# A minibinder against a CcdB family protein

The target is a CcdB family protein from Hyphomicrobiales.

Target sequence: MSPRTACLSTATGSFDGTVRRPSPENSSYLALELQSDLLDGFNTRVVAPLIPKETIGSHVSRLNPVFTINGIVFVLFTQHLAAVPVTELGDVICNLGRHQDDITAATDFLFQGF

Starting binder: SNYEKEFGKMFFKIFHSRKFIKLLLLILQLDRAIKRGYSAEKAEKIMKEFDYYVEEAMKENPDEEKLKKMLNDLVEEAEKLVEEYKKEEAQ

Co-folded model of the target and the binder:
Amino acid sequence: MSPRTACLSTATGSFDGTVRRPSPENSSYLALELQSDLLDGFNTRVVAPLIPKETIGSHVSRLNPVFTINGIVFVLFTQHLAAVPVTELGDVICNLGRHQDDITAATDFLFQGF
Amino acid sequence: SNYEKEFGKMFFKIFHSRKFIKLLLLILQLDRAIKRGYSAEKAEKIMKEFDYYVEEAMKENPDEEKLKKMLNDLVEEAEKLVEEYKKEEAQ
């Protein structure tokens, strides 16, 4: 299965899926927003990190789906989800809304352990 | 590793708590319910309380006992609301 390459679209899905560069701008990882834009009026965002695959040793494929963003392969570390103030999030890089099924499956898998 | 140092600088430090992670996952469930047409009023209340929780947790000298109670209350409220949505969906 070929990875989806460019995510330059602002397409809206069942969740927002916005990928942001965290502050500071030179982070080696990106942040995926996991909540929809219907709740964007609040100051806090639920996010999970996108980590370059080259920098990690192992992952669980169902829990940690993989995406190619601007030619770089990233792994979603769903288990490291966090709440951050919106002021900690920088520029929009892309939107992964078209991959909502894989991302939702990962968060559902994590939720089964709770 | 490099991402662990950067991750700690950016993300809120309580992400390893099982109860906090459960709350975040419950919030994502509420988000889905609203997108599927369920009332947002109760969910907005929870989201306002969550914003307040995060604001209190980020203070220089947070009251840990207060935060613990707020988190327990938030999880309980969110669980109840998710259960209500599931019951309505099953009907």
């Amino acid at each position: 299965m070929s990875p989806r390459t460019a995510c330059l679209s602002t397409a809206t899905g069942s969740f927002d899926g916005t990928v942001r560069r965290p502050s500071p701008e030179n982070s080696s990882y990106l942040a995926l927003e996991l909540q929809s834009d219907l709740l964007d009026g609040f100051n806090t965002r639920v996010v999970a990190p996108l980590i370059p695959k080259e920098t990690i040793g192992s992952h669980v494929s169902r829990l940690n789906p993989v995406f190619t963003i601007n030619g770089i392969v990233f792994v979603l570390f769903t288990q490291h989800l966090a709440a951050v103030p919106v002021t900690e999030l920088g520029d929009v890089i892309c939107n992964l809304g078209r991959h909502q099924d894989d991302i939702t499956a990962a968060t559902d898998f994590l939720f089964q352990g709770f | 590793s490099n991402y662990e140092k950067e991750f700690g600088k950016m993300f809120f430090k309580i992400f390893h708590s099982r109860k906090f992670i459960k709350l975040l996952l419950l919030i994502l469930q509420l988000d889905r319910a609203i997108k599927r047409g369920y009332s947002a009023e109760k969910a907005e209340k929870i989201m306002k309380e969550f914003d307040y929780y995060v604001e209190e947790a980020m203070k220089e000298n947070p009251d840990e006992e207060k935060l613990k109670k707020m988190l327990n209350d938030l999880v309980e409220e969110a669980e109840k609301l998710v259960e209500e949505y599931k019951k309505e969906e099953a009907q």

Every structure and outcome here is a model's prediction, and none comes from an experiment.

## Helix 2 and the preceding loop

The first variant combines D31R and E49K. Binder D31 lies against the target's Q35 and hydrogen-bonds to S36, while binder E49 has no steady partner. The pair is a predicted impairment. R31 rests on the target's Q35 and L39 without those hydrogen bonds, and K49 stays free. Arginine may be too long here, though neither change is tested alone.

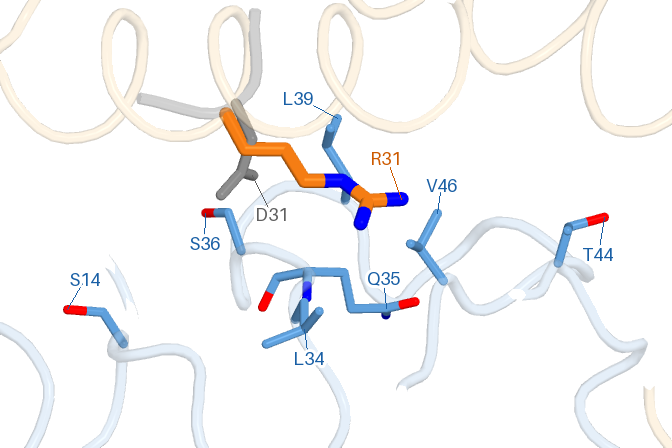
D31R near target Q35, S36 and L39, with the old side chain gray, the new one orange and target residues blue. Only one of the repeated predictions is pictured each time, with dashes for its possible hydrogen bonds; only those that persist from model to model count as bonds in the text.

F11L replaces a binder loop residue that covers the target's V47, P49, A82 and V84. Predicted affinity is retained. Of these partners L11 keeps only A82, so the full aromatic ring seems dispensable. The starting design remains the reference.

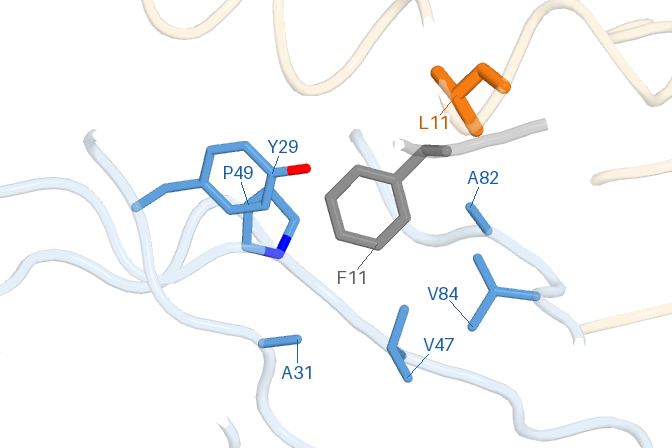
F11L beside target V47, P49, A82 and V84.

I34V shortens a helix 2 side chain resting on the target's L39. Here modelled binding holds steady, and the reference stays. V34 only grazes the target's L38, suggesting that the original contact contributes little.

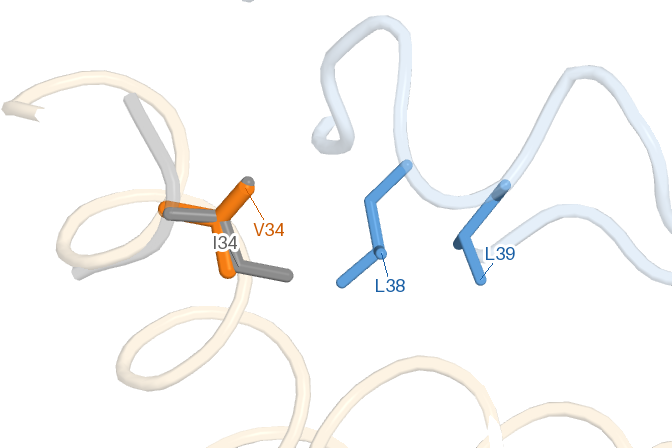
I34V beside target L38 and L39.

## Helix 1 and the adjoining loop

F7L alters a helix 1 residue that sits against the target's P49 and H80. Following this change, the target is expected to be bound better, and the variant becomes the reference. L7 keeps P49, while binder M10 gains the target's V84 and binder F11 gains A31 and A48. The smaller side chain may let the loop settle closer.

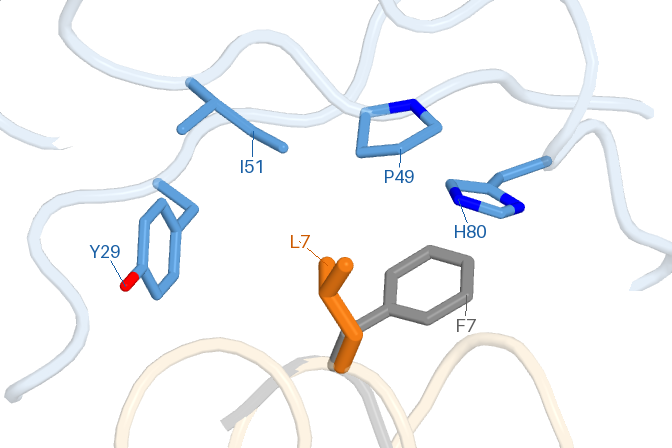
F7L beside target Y29, P49, I51 and H80.

H16W enlarges a binder loop residue that hydrogen-bonds to the backbone of the target's L81 and touches A82. The change is predicted to reduce affinity sharply. W16 merely brushes the target's H80, L81 and A82, and binder M10 and F12 lose contacts too. The indole probably cannot take up the histidine's bonding position without displacing the loop.

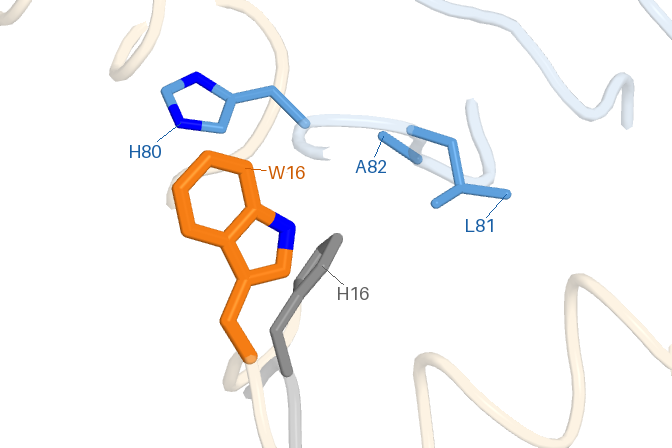
H16W beside target H80, L81 and A82.

I14L exchanges isomers at a binder loop position that scarcely reaches the target's A83. Against the reference, computed binding is worse. L14 is just as marginal, so its own contacts do not explain the result. Losses in helices 2 and 3 hint at an indirect effect.

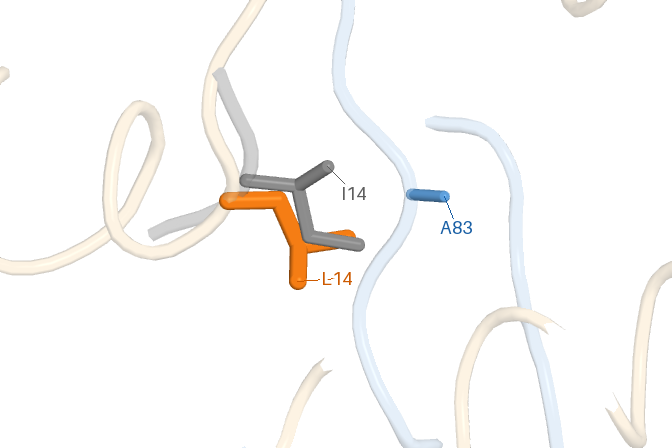
I14L beside target A83.

E6R comes with D31Q. Binder E6 leans on the target's Y29, and binder D31 bonds to S36 while lying near the like-charged D16. The variant is predicted to bind more weakly than the reference. R6 moves to the target's T55, and Q31 bonds to the backbone of L34 and S36. Leaving Y29 or lengthening position 31 could each outweigh the relief of charge repulsion.

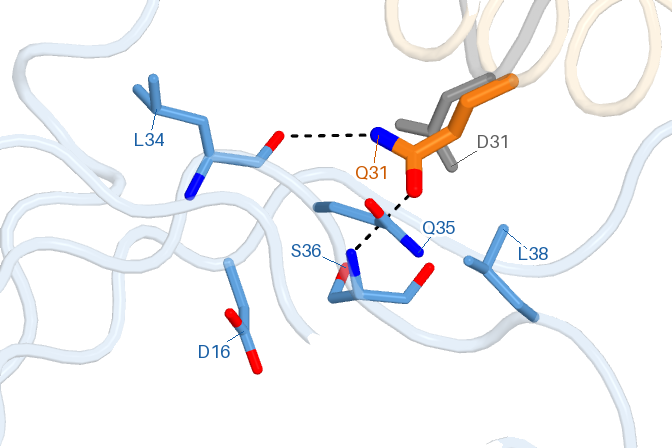
D31Q beside target D16, L34, Q35, S36 and L38.

## The helices along the target's L34 to V46 stretch

D31S and M47I alter the binder's hydrogen-bonding partner for target S36 and a helix 3 residue lying on target L39 and F42. Predicted affinity is unchanged, so the reference stays. S31 makes only glancing contact, while I47 keeps both hydrophobic partners. Unless the changes offset each other, the aspartate's bonds are dispensable, and shortness may matter more at position 31.

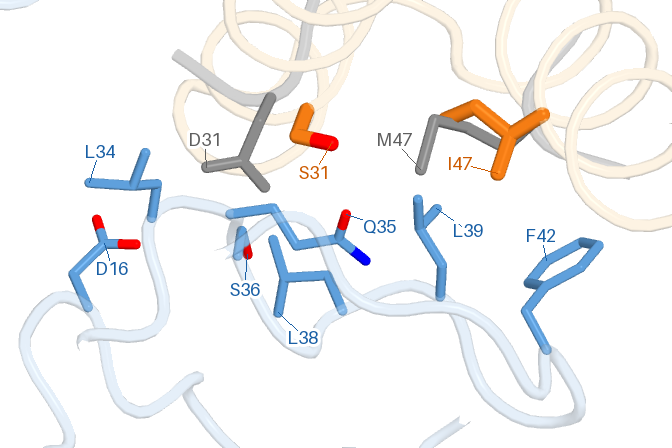
D31S and M47I beside target Q35, S36, L39 and F42.

I21L is paired with D51W. Binder I21 touches the target's F114. Binder D51 sits on F42 and hydrogen-bonds to the backbone of the target's N43 and T44 and to the T44 side chain. Here modelled binding falls steeply. The binder takes a different pose, with L21 on the target's L81 and A82 and W51 on L39 and F42. Losing the carboxylate's bonds is a plausible cause, though I21L may contribute.

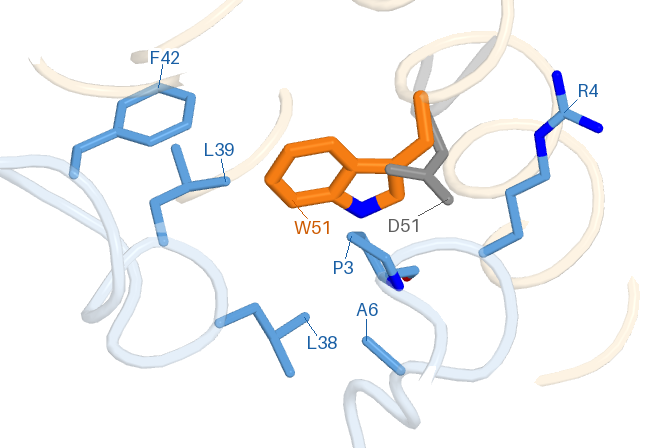
D51W near target L38, L39 and F42, with the old binder laid onto the new pose.

V54N puts an amide where the binder's helix 3 meets the target's T44. The target is expected to be bound far less well. N54 still touches T44 but gains no hydrogen bond to the target, and binder F50 loses its hold on T44. Covering a polar group without a partner is probably costly.

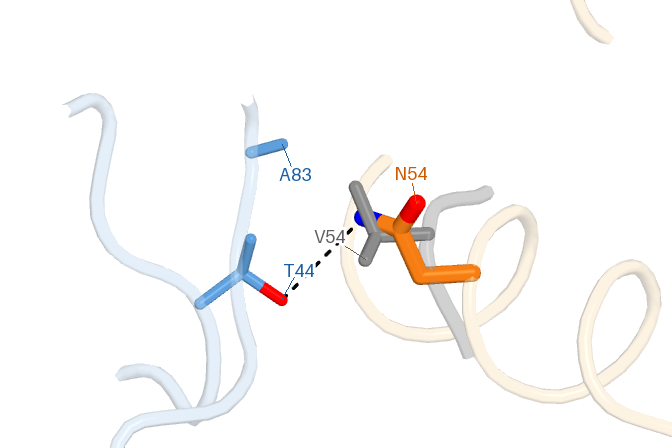
V54N beside target T44 and A83.

L24F and L25K change neighbors in helix 2. Binder L24 contacts the target's V46, L81 and A82, and binder L25 nestles among L81, L110, F111 and F114. Together the changes strongly reduce predicted affinity. The pose shifts: F24 adds the target's A83, while K25 touches only A11 and F111. A charge likely suits this hydrophobic patch poorly, although the bulk of F24 may also matter.

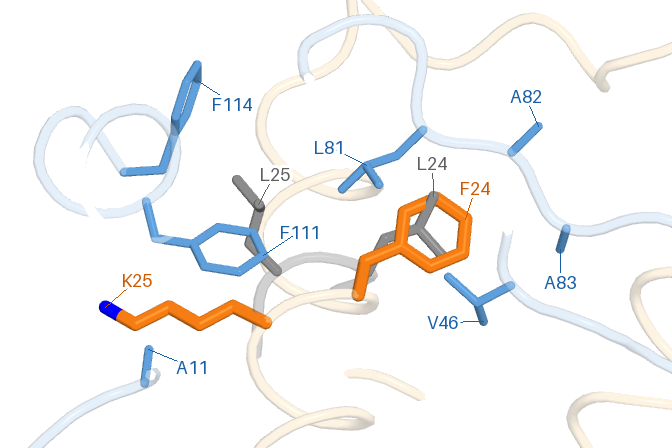
L24F and L25K beside target A11, V46, L81, F111 and F114.

K9D accompanies D51F. Binder K9 just reaches the target's E88, and binder D51 holds the hydrogen bonds to N43 and T44. Computed binding is much worse than the reference's. The pose shifts, D9 finds no steady partner, and F51 only skims the target's F42. As with tryptophan, the lost polar anchor is a likely reason, but again it is not isolated.

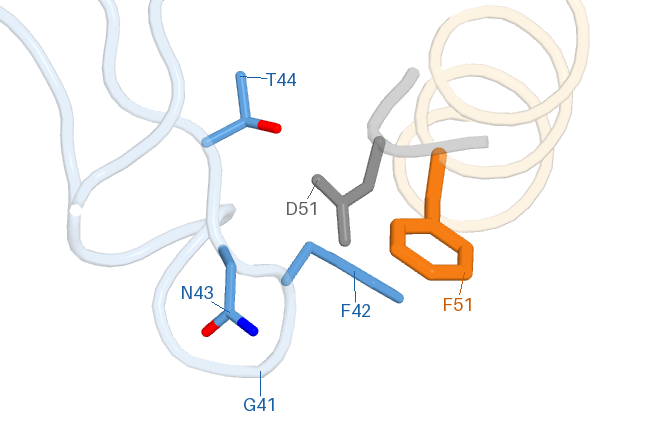
D51F beside target G41, F42, N43 and T44.

M47K and F50I both fall in helix 3, where binder M47 covers the target's L39 and F42, and binder F50 covers T44, V46 and A83. A severe impairment is predicted. No reliable pose emerges, so new contacts cannot be read. Adding charge and removing a ring may both erode this hydrophobic face.

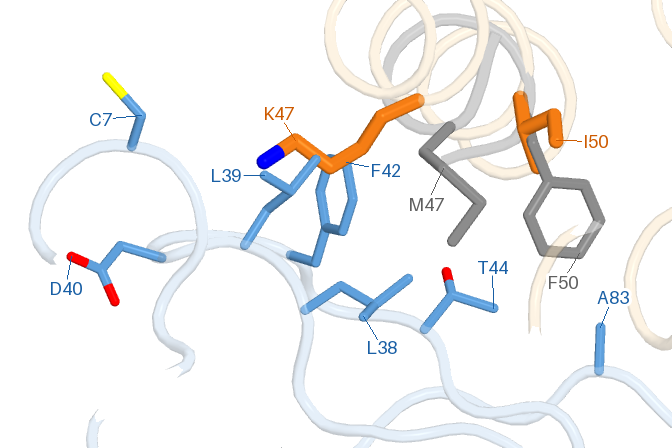
M47K and F50I near target L39, F42, T44 and A83, with the variant laid onto the earlier design's pose.

L7A and L28F trim the binder residue on target P49 and enlarge the one among target L34, Q35, V46 and T107. Predicted affinity is greatly diminished. Binder A7 hardly reaches the target's Y29, while F28 contacts L34, V46 and F111. Alanine may underfill its site and phenylalanine overfill its own, but their effects cannot be separated.

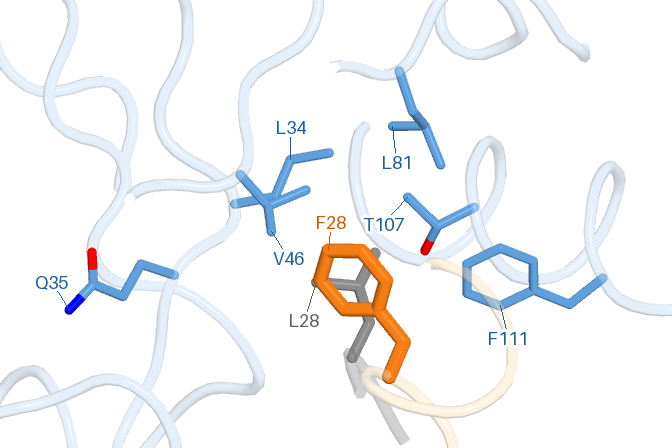
L28F beside target L34, Q35, V46, T107 and F111.

## The rim and hydrophobic face of helices 2 and 3

K35E comes with E55M. Binder K35 touches the target's S14 and forms a salt bridge with D16, while binder E55 has no steady contact. Here modelled binding rises, and this variant becomes the reference. E35 hydrogen-bonds to the backbone of the target's S14 and touches L38, while M55 lies over N43 and T44. Binder K48 and D51 gain hydrogen bonds to the target's D40 backbone and N43, respectively. These gains plausibly outweigh the lost salt bridge, though neither change can claim sole credit.

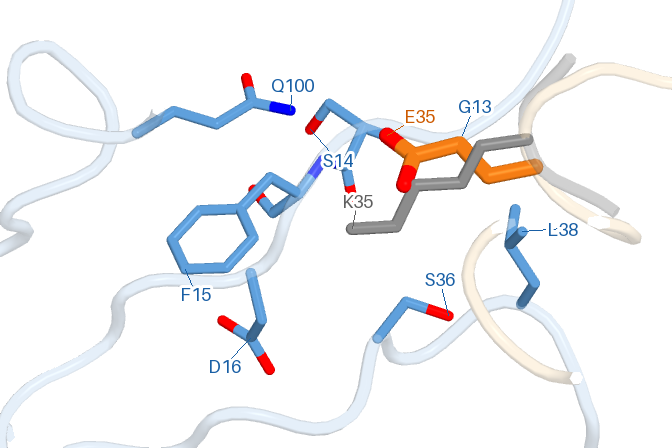
K35E beside target S14, D16, S36 and L38.

K22W and L24W replace binder residues touching the target's F114 and its L81 and A82, respectively. The target is expected to be bound much more weakly. The variant has no dependable pose. Excess bulk at position 24 would fit the phenylalanine variant too, but neither isolates it.

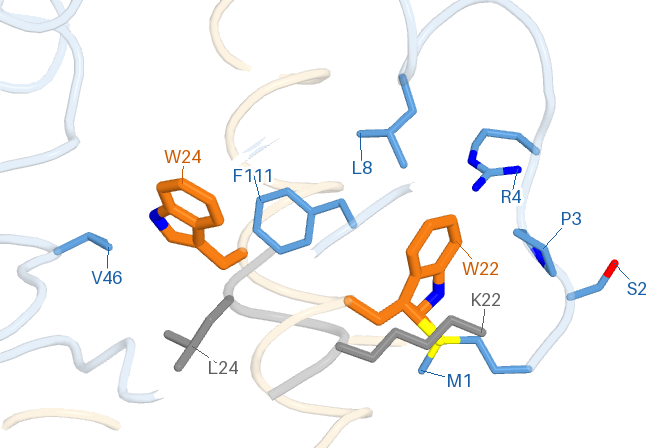
L24W and K22W with target R4, L8, V46 and F111.

M47K now appears alone, at the binder position covering the target's L39 and F42. It is predicted to be strongly affinity-reducing. K47 keeps both partners, while the distant salt bridge from binder K13 to target E88 disappears. Since isoleucine appears tolerated, the likely problem is a charge against a hydrophobic surface.

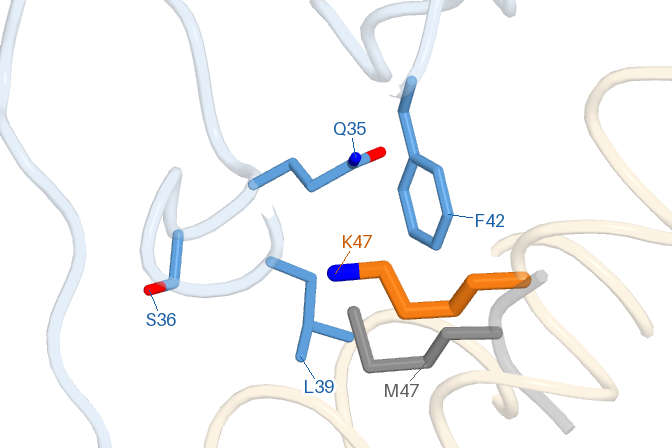
M47K beside target Q35, S36, L39 and F42.

## What the target wants from a binder

The best design carries F7L, K35E and E55M. It is predicted to bind far better than the start, with a confidently modelled interface.

Final binder: SNYEKELGKMFFKIFHSRKFIKLLLLILQLDRAIERGYSAEKAEKIMKEFDYYVMEAMKENPDEEKLKKMLNDLVEEAEKLVEEYKKEEAQ

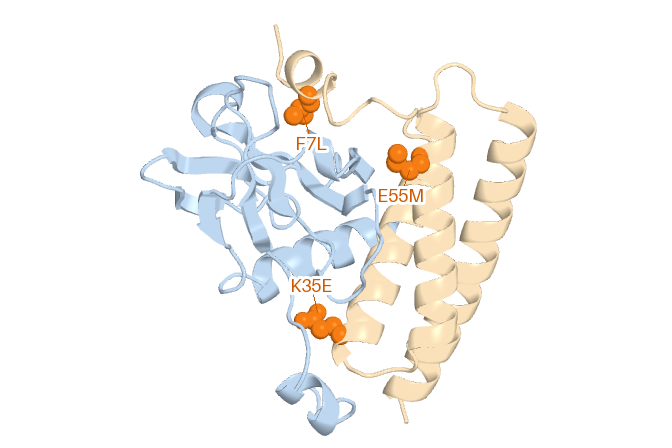
The final complex, with the target pale blue, the binder pale orange and side chains that differ from the start as orange spheres.

The predictions favor moderately sized hydrophobic side chains: binder L7 on target P49, methionine or isoleucine at 47 on target L39 and F42, and V54 on target T44. Binder I14 is preferred to leucine. On evidence from paired changes, they also favor keeping binder L24, L25, L28 and F50 against the surface that includes target V46, L81, A83 and F111.

Among polar groups, they favor binder H16 at the target's L81 backbone, probably D51 at target N43 and T44, and a short residue at binder position 31. Binder E35 and M55 are favored as a pair, while positions 11 and 34 accept smaller hydrophobic residues. The changes to avoid are charges or unpaired amides on the hydrophobic face, and large rings in place of the polar anchors or the helix 2 leucines.